Nanobody design against a DUF4435 domain-containing protein from Pseudomonadota

Target sequence: MLLVEGQDDAHSIIALCEAHDLADGLFSFFVCDSVSKALAKLDFLISDAEPRTAVGIVVDADEAGTAARWDAIRSKPEIRRHYSLPPAPDAEGTIVPGTDVLPALGVWLMPDNVNPGMLEDFLLHLAPPDGIAAARDTVAGVRGQPWAPFRDVHHSKAVIHTWLAWQDEPGKPLGQSITSHALRPHTPIALSFTDWLKRLFNA

Starting nanobody, numbered sequentially along the chain: QVQLAESGGGLVQPGGSLRLSCSASGGWFDSYAMGWYRQAPGKQRELVASIAPFTPDKTNYADSVKGRFTISRDNVEKRVYLEMNNLKPEDTAVYYCNAKKGDDDYWGQGTQVTVSS

Computed backbone of the complex, before any changes:
């Protein structure tokens, strides 16, 4: 089972799995609607009677960064009781082996296990750098205007949706944008991410 | 391509119960919103019940079936169910399974439900 914060995460991950030829339904999704619910659900699944070989979580590092998010995961009661998580996340995605009674535990902190940010920062790596630079300049040029009221925390969302508005079919959802290659799925970070999924779920 | 197959239709007396099943093959089943639609003779196809993609599952019902029908999904077995209780003659129709995601829109061939007094 893979825990994610939102449907955009799940759809984006499915599109990457399809582009990288992972088997359909290799794992199932649980959409948690928030990071706090995702961490609580992860901790619950460790003590759950239903046997699982692997449990993964994909959450944003956000502005506080990967260290704060990592400490929040490591401090969960059942995680702390049953696993010896490393002091920092692995840059290639973390996997802690399971036992006969405990699942393998996987953690990916968006965007890249190292930097602060969110899913959209991961997705910006799937677009041409010159196109993204132009989108960043456009967003910067309208910041502060009364008709551009997006919050600073949503900057990366504003940038990626600006770039997507210039594509052949403007306004496609993030997952469909990966499928259409408006977001290019064969980039180093995307390959690193799906390699982590393969290792976690024994693909 | 997602392929859908319905089963569990039949003839039942008013006040009776039926359970429809829809099996899916191909694609990522989790990512599809699933639904049951019905079409009576001479009427337009109408939504009966729908269930959101992924877990936890959010459901919606037509007013005419609310409290009598229950939609559920099993993402492991790739199935969606419609449990129909307290059936009425007006529930007589062909029932269709549906899967939707973005521009994808897949339909089963339908199963007949007949409620006869």
């Amino acid at each position: 089972m893979l825990l994610v914060e939102g449907q955009d995460d799940a759809h984006s991950i499915i599109a990457l799995c399809e582009a990288h030829d992972l088997a359909d339904g290799l794992f199932s999704f649980f959409v948690c609607d928030s990071v706090s619910k995702a961490l609580a659900k992860l901790d619950f699944l460790i003590s759950d009677a239903e046997p699982r070989t692997a449990v993964g979580i994909v959450v944003d590092a956000d502005e506080a960064g990967t260290a704060a998010r990592w400490d929040a995961i490591r401090s969960k009661p059942e995680i702390r009781r049953h696993y010896s998580l490393p002091p920092a996340p692995d840059a290639e995605g973390t996997i802690v082996p399971g036992t006969d009674v405990l699942p393998a535990l996987g953690v990916w902190l968006m965007p890249d296990n190292v930097n602060p940010g969110m899913l959209e920062d991961f997705l910006l790596h799937l677009a041409p750098p010159d196109g993204i630079a132009a989108a960043r300049d456009t967003v910067a040029g309208v910041r502060g205007q009364p008709w551009a009221p997006f919050r600073d925390v949503h900057h990366s969302k504003a940038v990626i949706h600006t770039w997507l508005a210039w594509q052949d079919e403007p306004g496609k959802p993030l997952g469909q944008s990966i499928t259409s290659h408006a977001l290019r799925p064969h980039t180093p970070i995307a390959l690193s991410f799906t390699d982590w999924l393969k290792r976690l779920f024994n693909a | 391509q997602v392929q859908l197959a319905e089963s569990g239709g039949g003839l039942v007396q008013p006040g009776g119960s039926l359970r429809l099943s829809c099996s899916a093959s191909g694609g990522w089943f989790d990512s599809y919103a699933m639904g049951w639609y019905r079409q009576a003779p001479g009427k337009q196809r109408e939504l009966v019940a729908s269930i959101a993609p992924f877990t936890p599952d959010k459901t919606n019902y037509a007013d005419s079936v609310k409290g009598r029908f229950t939609i559920s999904r099993d993402n492991v077995e790739k199935r969606v169910y419609l449990e129909m209780n307290n059936l009425k003659p007006e529930d007589t129709a062909v029932y269709y399974c549906n899967a939707k995601k973005g521009d994808d829109d897949y339909w089963g061939q339908g199963t007949q439900v007949t409620v006869s007094s």

All structures and outcomes here are computed predictions, and no binding has been measured.

1. Problem: How does W28F+P56E, in CDR1 and CDR2, compare with the starting design? Solution: The modelled interface deteriorates. The binder's Trp28 lies against the target's Ile14, Cys17, Glu18, Asp24, Gly25, Phe27 and Phe29, and hydrogen-bonds to Asp24. Phenylalanine, smaller and without a ring NH, reaches only Ile14 and Asp24. Glu56 merely grazes the target's Phe30, where proline sat snugly. Either loss could matter, and the starting design remains the current lead.

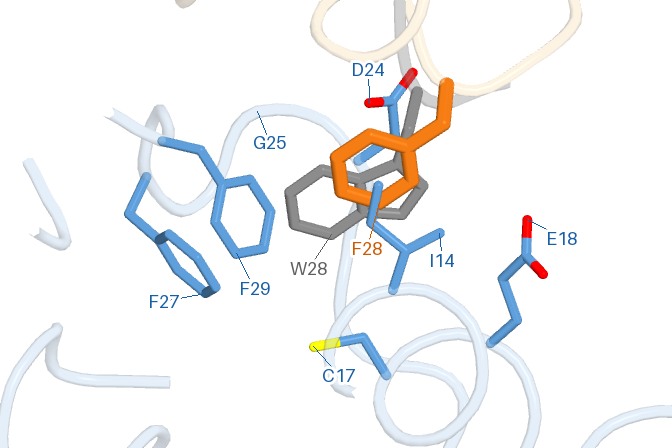
W28F is shown with target Ile14, Cys17, Asp24, Phe29 and their neighbours, with the old side chain gray, the new one orange and target residues blue. Here and below, any dashes link polar atoms that lie close in one sampled model; only those that persist from model to model count as bonds in the text.

2. Problem: What does D30E+P56G do to the same two loops? Solution: This variant is a poorer predicted binder. Like the aspartate it replaces in CDR1, Glu30 touches the target's Ser28 and hydrogen-bonds to the backbone of its Phe29. Gly56, however, loses the target's Phe30, and the binder's Asp57 comes close to the like-charged target Asp33. A looser CDR2 may be responsible, though neither mutation is tested alone.

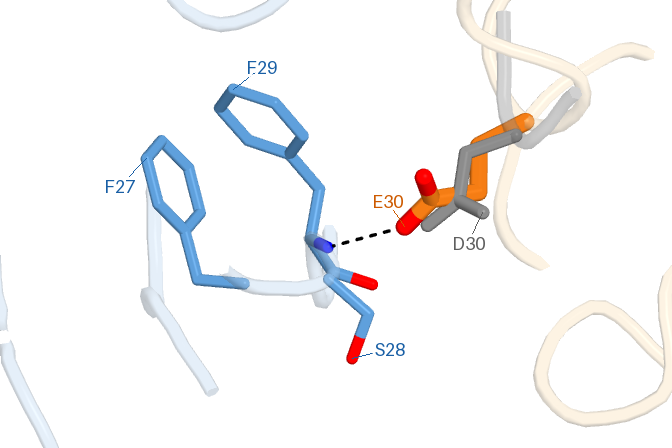
D30E is shown beside target Phe27, Ser28 and Phe29.

3. Problem: What follows from D30Y+P53I? Solution: The modelled interface deteriorates sharply. The nanobody cannot be placed reliably, so there are no new contacts to read. Tyrosine replaces the small carboxylate that bonds to the target's strand, while isoleucine replaces a CDR2 proline that only brushes target Gln7. Lost bonding or altered loop shape could be the cause.

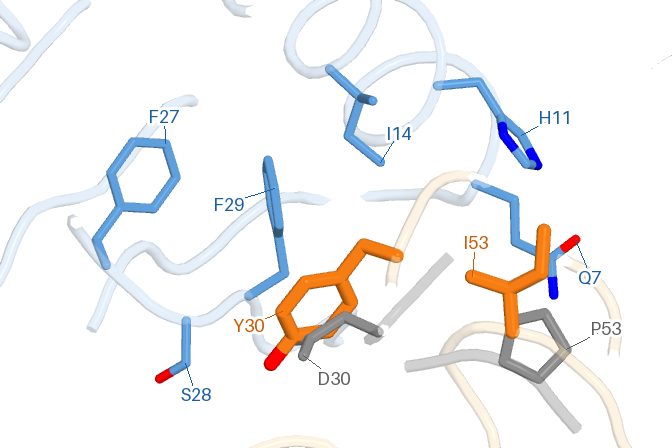
D30Y+P53I is shown among target Gln7, His11, Ile14, Phe27, Ser28 and Phe29.

4. Problem: How does CDR3 respond to K101R+G102P? Solution: Predicted binding is about the same. Lys101 rests against the target's His11, whereas Arg101 forms a salt bridge with its Glu18. Pro102 makes fuller contact with target Gln176 than glycine does. These contacts bring no clear net gain, and the current lead stays.

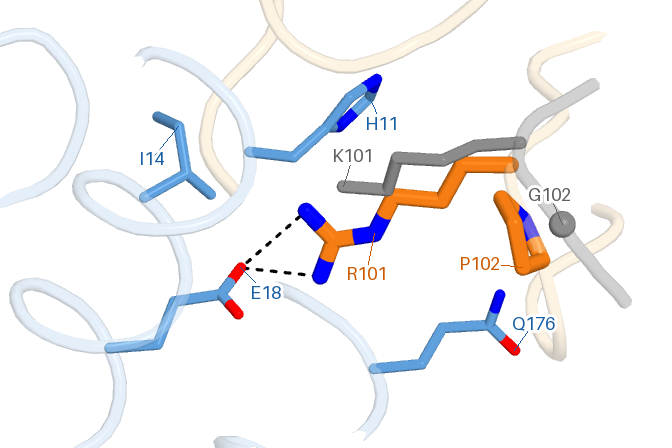
K101R+G102P is shown with target His11, Ile14, Glu18 and Gln176.

5. Problem: What happens with D30H+K101G, in CDR1 and CDR3? Solution: The variant is predicted to bind much more weakly, and its position on the target is uncertain. It gives up both the aspartate that bonds to the backbone of target Phe29 and the lysine that leans on target His11. Variant 3 also lacks Asp30, which casts suspicion on that change without isolating it.

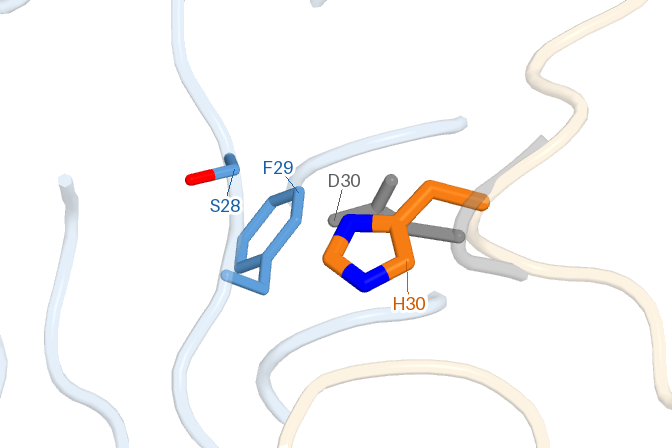
D30H is shown next to target Ser28 and Phe29.

6. Problem: Where does G27N+W28I, at adjacent CDR1 positions, leave the design? Solution: It becomes a far poorer predicted binder, with no dependable binding arrangement. In the current lead, the backbone of Gly27 and the side chain of Trp28 both hydrogen-bond to the target's Asp24. Asparagine may restrict that backbone, and isoleucine offers neither the broad face nor the NH of an indole.

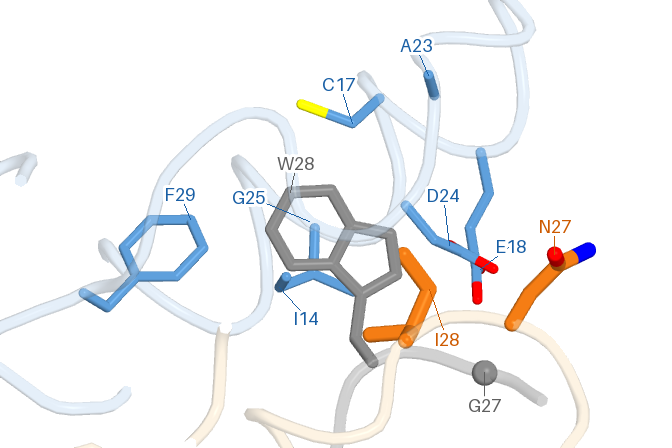
G27N+W28I is shown with target Ile14, Cys17, Glu18, Asp24, Phe29 and nearby residues.

7. Problem: What is the effect of P56Q+G102I, in CDR2 and CDR3? Solution: The modelled interface is neither better nor worse. Gln56 makes no lasting contact in place of proline's with target Phe30, and Ile102 just skims the target's Pro173 and Gln176. Proline therefore seems dispensable at position 56, at least in this pairing. The current lead is unchanged.

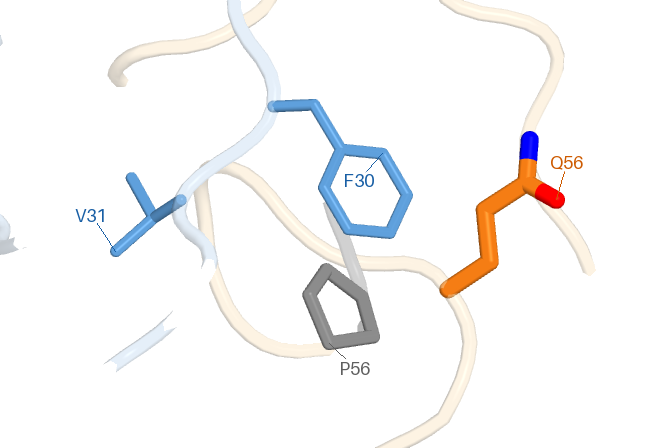
P56Q is shown near target Phe30 and Val31.

8. Problem: How does D30Y+F54L fare? Solution: Predicted binding is far weaker, and no trustworthy placement emerges. In the current lead, Phe54 of CDR2 nestles between a target helix (Gln7, Ala10, His11, Ile14) and strand (Phe29, Val31). Leucine is still hydrophobic but probably fills that space less well. Since D30Y also appears in variant 3, with a similar result, the loss cannot be assigned to leucine.

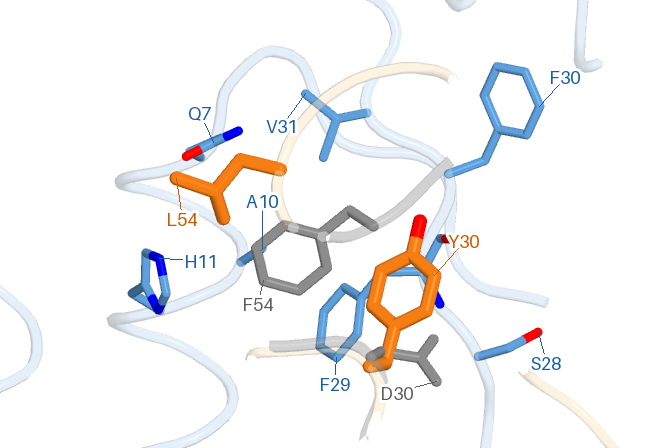
D30Y+F54L is laid onto the earlier design's pose, with target Gln7, Ala10, His11 and Ser28 through Val31.

9. Problem: What comes of D30S+P56E? Solution: This is a much poorer predicted binder, whose docking is unresolved. Serine is shorter than aspartate and uncharged, so it may not sustain the hydrogen bond to the backbone of target Phe29. Glu56 again displaces the proline beside target Phe30, but variant 1 carries it with a smaller loss, suggesting that Ser30 contributes here.

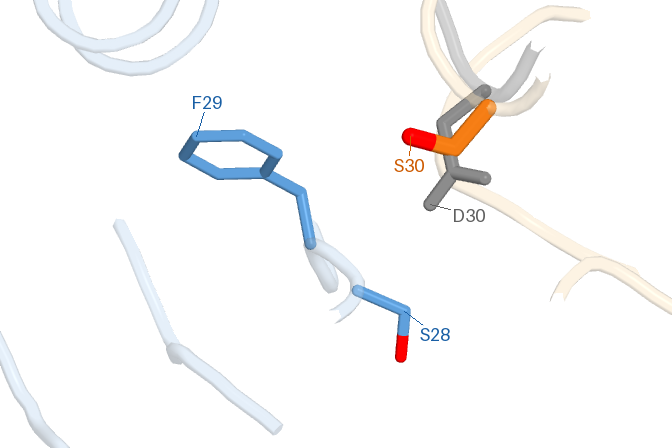
D30S is shown alongside target Ser28 and Phe29.

10. Problem: How does F54I+P56Y, both in CDR2, affect the complex? Solution: The modelled interface deteriorates severely, leaving no credible arrangement to inspect. Branched isoleucine may be a poor substitute for the flat ring between the target's helix and strand. Tyrosine also puts far more bulk than proline next to target Phe30, and the two effects cannot be separated.

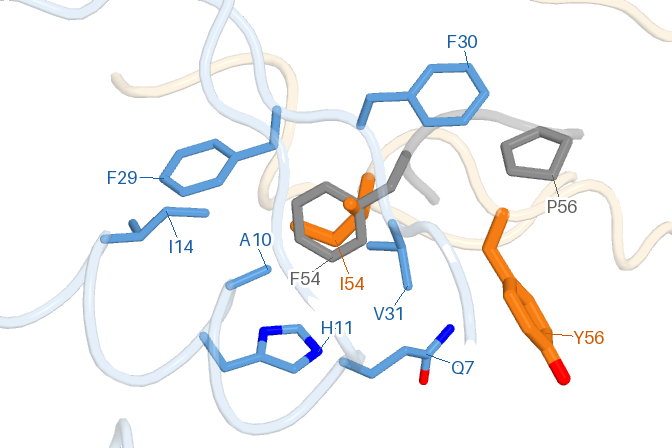
F54I+P56Y is shown with target Gln7, Ala10, His11, Ile14, Phe29, Phe30 and Val31.

11. Problem: What does S31R+G102P, in CDR1 and CDR3, change? Solution: Predicted binding holds roughly level. The binder's Ser31 only grazes target His11 and Ile14, while Arg31 lies along Ile14 and pairs with Glu18. Pro102 meets target His11 and Pro173. As in variant 4, a salt bridge to Glu18 comes without clear benefit, perhaps because pairing charges costs them favorable contact with water. The current lead stands.

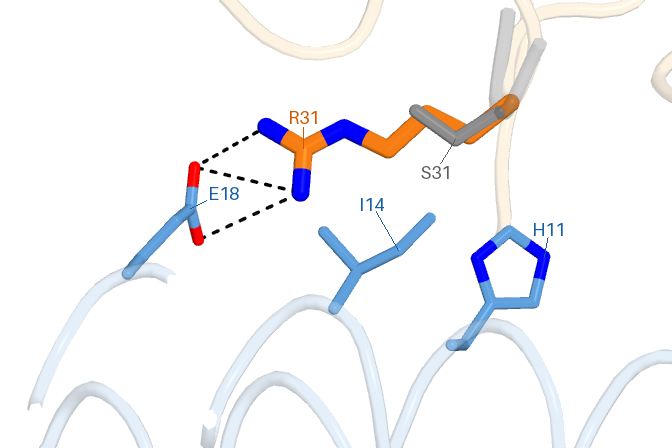
S31R is shown with target His11, Ile14 and Glu18.

12. Problem: What is the result of W28H+P56D? Solution: The nanobody is predicted to bind far more weakly, and where it sits is unclear. Histidine retains a ring NH but is smaller and more polar than tryptophan, probably a poor match for the target's Ile14, Cys17 and Phe29. Asp56 also brings charge to the position beside target Phe30, so the cause remains ambiguous.

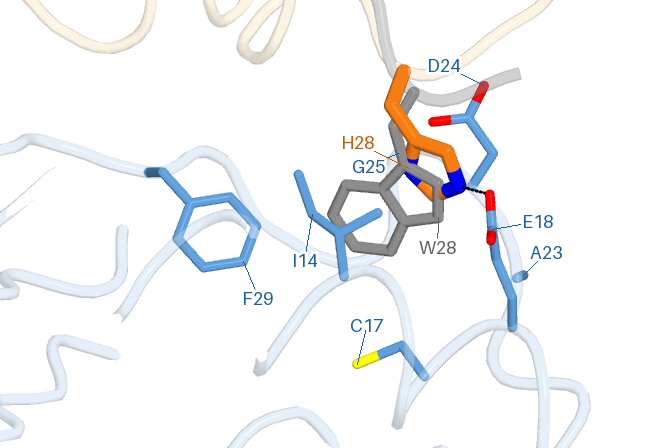
W28H is shown among target Ile14, Cys17, Glu18, Ala23, Asp24, Gly25 and Phe29.

13. Problem: How does T55R+G102F, in CDR2 and CDR3, perform? Solution: The modelled interface improves, and this variant becomes the current lead. Like threonine, Arg55 lies against target Phe30 and hydrogen-bonds to the backbone of target Val31, but it adds a salt bridge to target Asp33. The binder's Lys58 also pairs with that aspartate, and Phe54 gains a backbone hydrogen bond to Val31. Phe102 reaches target His11 and Gln176, which glycine hardly does, so either mutation may contribute.

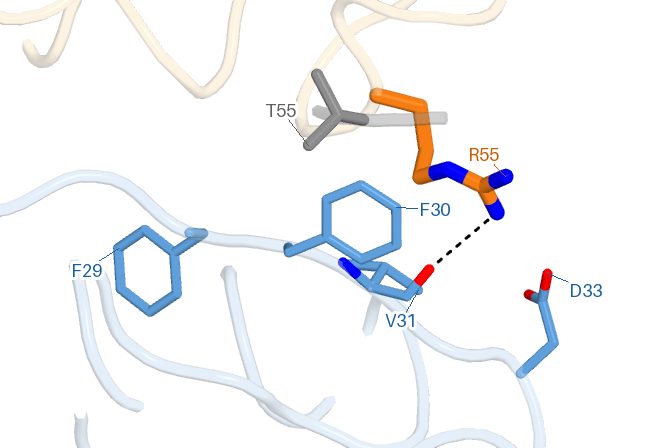
T55R is shown with target Phe29, Phe30, Val31 and Asp33.

14. Problem: What does F54G+R55M do to the current lead? Solution: It yields a far poorer predicted binder. Gly54 has no side chain to fill the space between helix and strand, and just brushes target Phe29. Met55 touches the target's Met1 and Phe30 and forms backbone hydrogen bonds to the strand, but cannot pair with Asp33. The binder's Asp30 also loses its hold on the strand. The new contacts apparently cannot offset these losses.

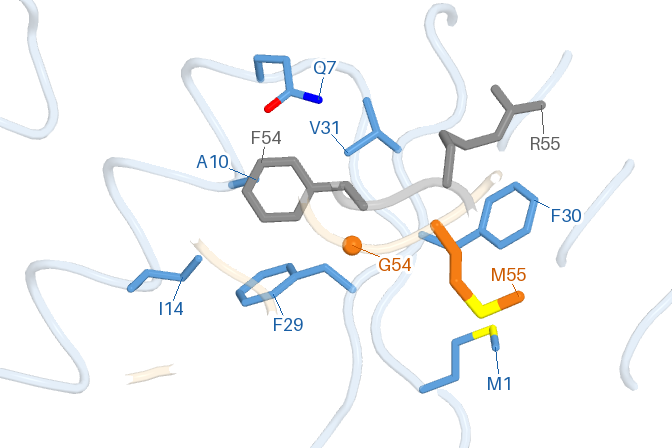
F54G+R55M is shown with target Met1, Gln7, Ala10, Ile14, Phe29, Phe30 and Val31.

15. Problem: What happens under F29L+F54L, in CDR1 and CDR2? Solution: Predicted binding weakens greatly. Leu54 keeps the target's Ala10, Phe29 and Val31 but loses Gln7, His11 and Ile14, along with the backbone hydrogen bond to Val31. The binder's Arg55 loses its bond to that residue too. The binder's own Phe29 only skims target Asp24, and Leu29 makes no steady contact, so position 54 is the likelier cause.

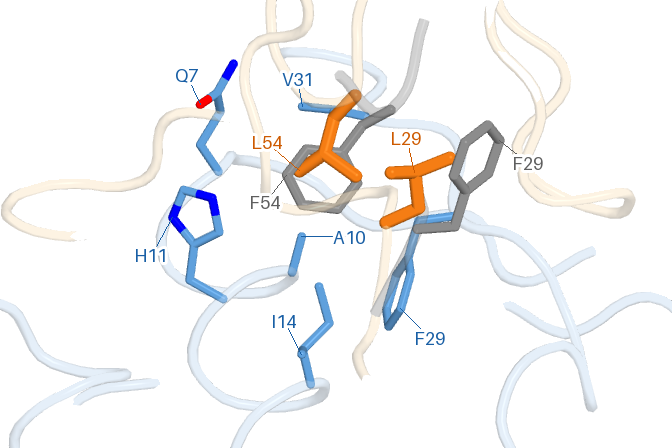
F29L+F54L is shown with target Gln7, Ala10, His11, Ile14, Phe29 and Val31.

16. Problem: How does F29L+P53A compare with the current lead? Solution: It is predicted to bind more tightly and takes over as the current lead. Neither new residue holds a contact, where the old ones brush target Asp24 and Gln7. The binder's Gly27 regains its hydrogen bond to Asp24, while Lys58 and Phe102 lose contacts. This hardly explains the gain, which may reflect loop shape. Leu29 is tolerated here, further implicating Leu54 in variant 15.

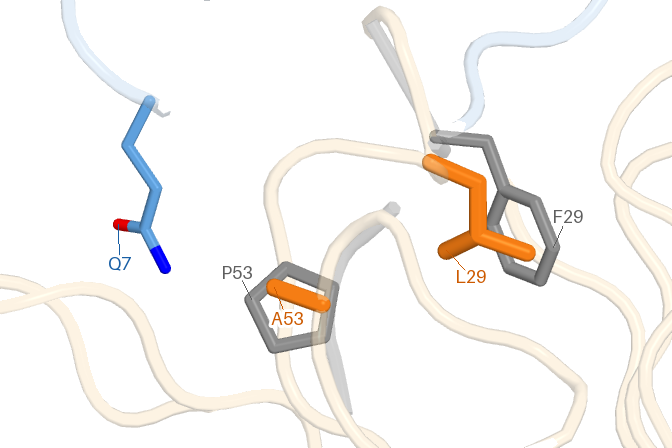
F29L+P53A is shown with target Gln7.

17. Problem: What effect does D30S+A33E have in CDR1? Solution: The modelled interface deteriorates markedly. Ser30 hardly reaches target Phe29 and lacks aspartate's hydrogen bond to its backbone, and the binder's Gly27 lets go of target Asp24. Neither alanine nor glutamate at binder position 33 contacts the target steadily. Together with variant 9, this points to losing Asp30, though an indirect effect of Glu33 remains possible.

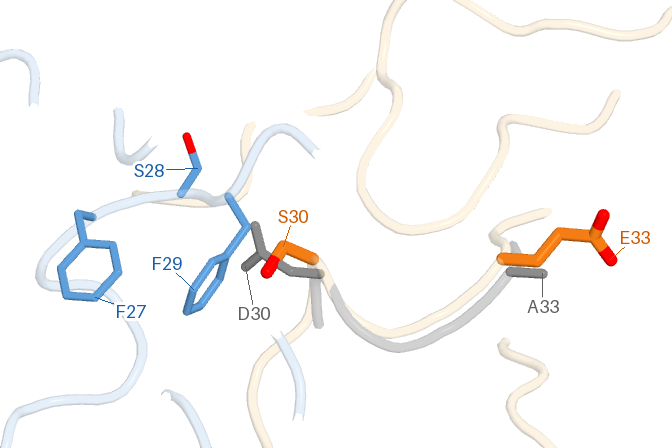
D30S+A33E is shown near target Phe27, Ser28 and Phe29.

18. Problem: What does S31L+F102G, in CDR1 and CDR3, bring about? Solution: The variant is a better predicted binder and becomes the current lead. Leu31 settles against target Ile14, which serine only grazes, a plausible hydrophobic gain, although the binder's Trp28 loses target Glu18 and Ala23. Phe102 has no steady contact by this stage, and neither does the restored glycine. The mutations are not tested separately, but the contacts favor Leu31 as the explanation.

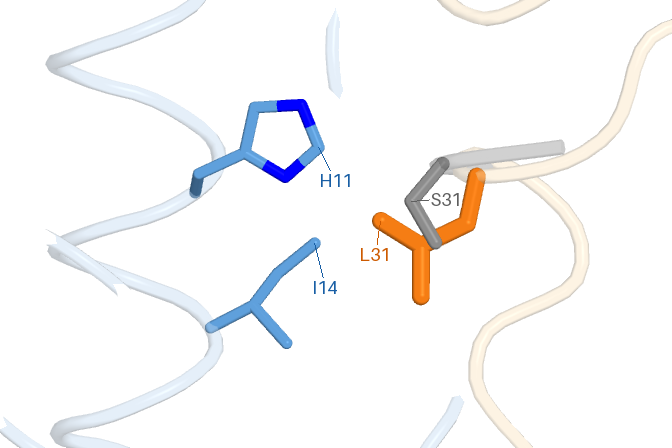
S31L is shown beside target His11 and Ile14.

Variant 18 is the best design overall. It carries F29L+S31L+P53A+T55R, has a confidently modelled interface, and is predicted to bind far more tightly than the starting nanobody.

Final sequence: QVQLAESGGGLVQPGGSLRLSCSASGGWLDLYAMGWYRQAPGKQRELVASIAAFRPDKTNYADSVKGRFTISRDNVEKRVYLEMNNLKPEDTAVYYCNAKKGDDDYWGQGTQVTVSS

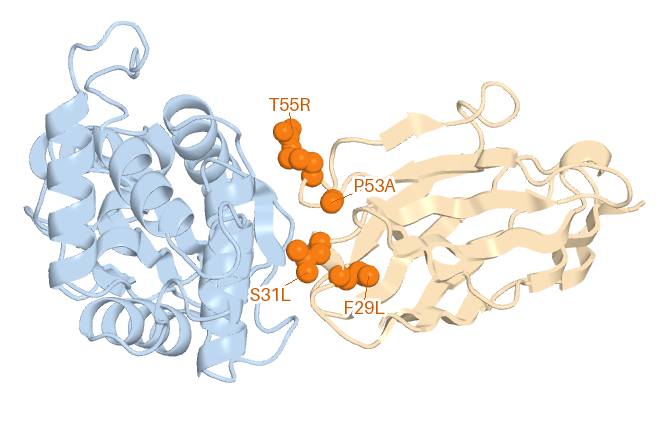
The whole final complex is shown with the target pale blue, the binder pale orange and the side chains that differ from the start as orange spheres.

Against this target, the predictions favor two large aromatic side chains between the helix and the strand. The binder's Trp28 covers target Ile14, Cys17, Asp24, Phe27 and Phe29, while its Phe54 spans Gln7, Ala10, His11, Ile14, Phe29 and Val31. Leucine at binder position 31 adds hydrophobic contact with Ile14.

Around this core, they favor specific polar contacts: aspartate at binder position 30 for the backbone of target Phe29, and arginine at 55 to lie along target Phe30 and pair with Asp33. Target Asp24 is met by the backbone of the binder's Gly27 and by framework Lys78. Leu29 and Ala53 may help indirectly, while the CDR3 changes offer no lasting advantage.

The changes to avoid are smaller side chains at binder positions 28 and 54 and replacement of Asp30. Every such variant is a poorer predicted binder, although each also carries a second mutation. An added salt bridge is not enough in itself, since neither variant with an arginine reaching target Glu18 improves the modelled interface.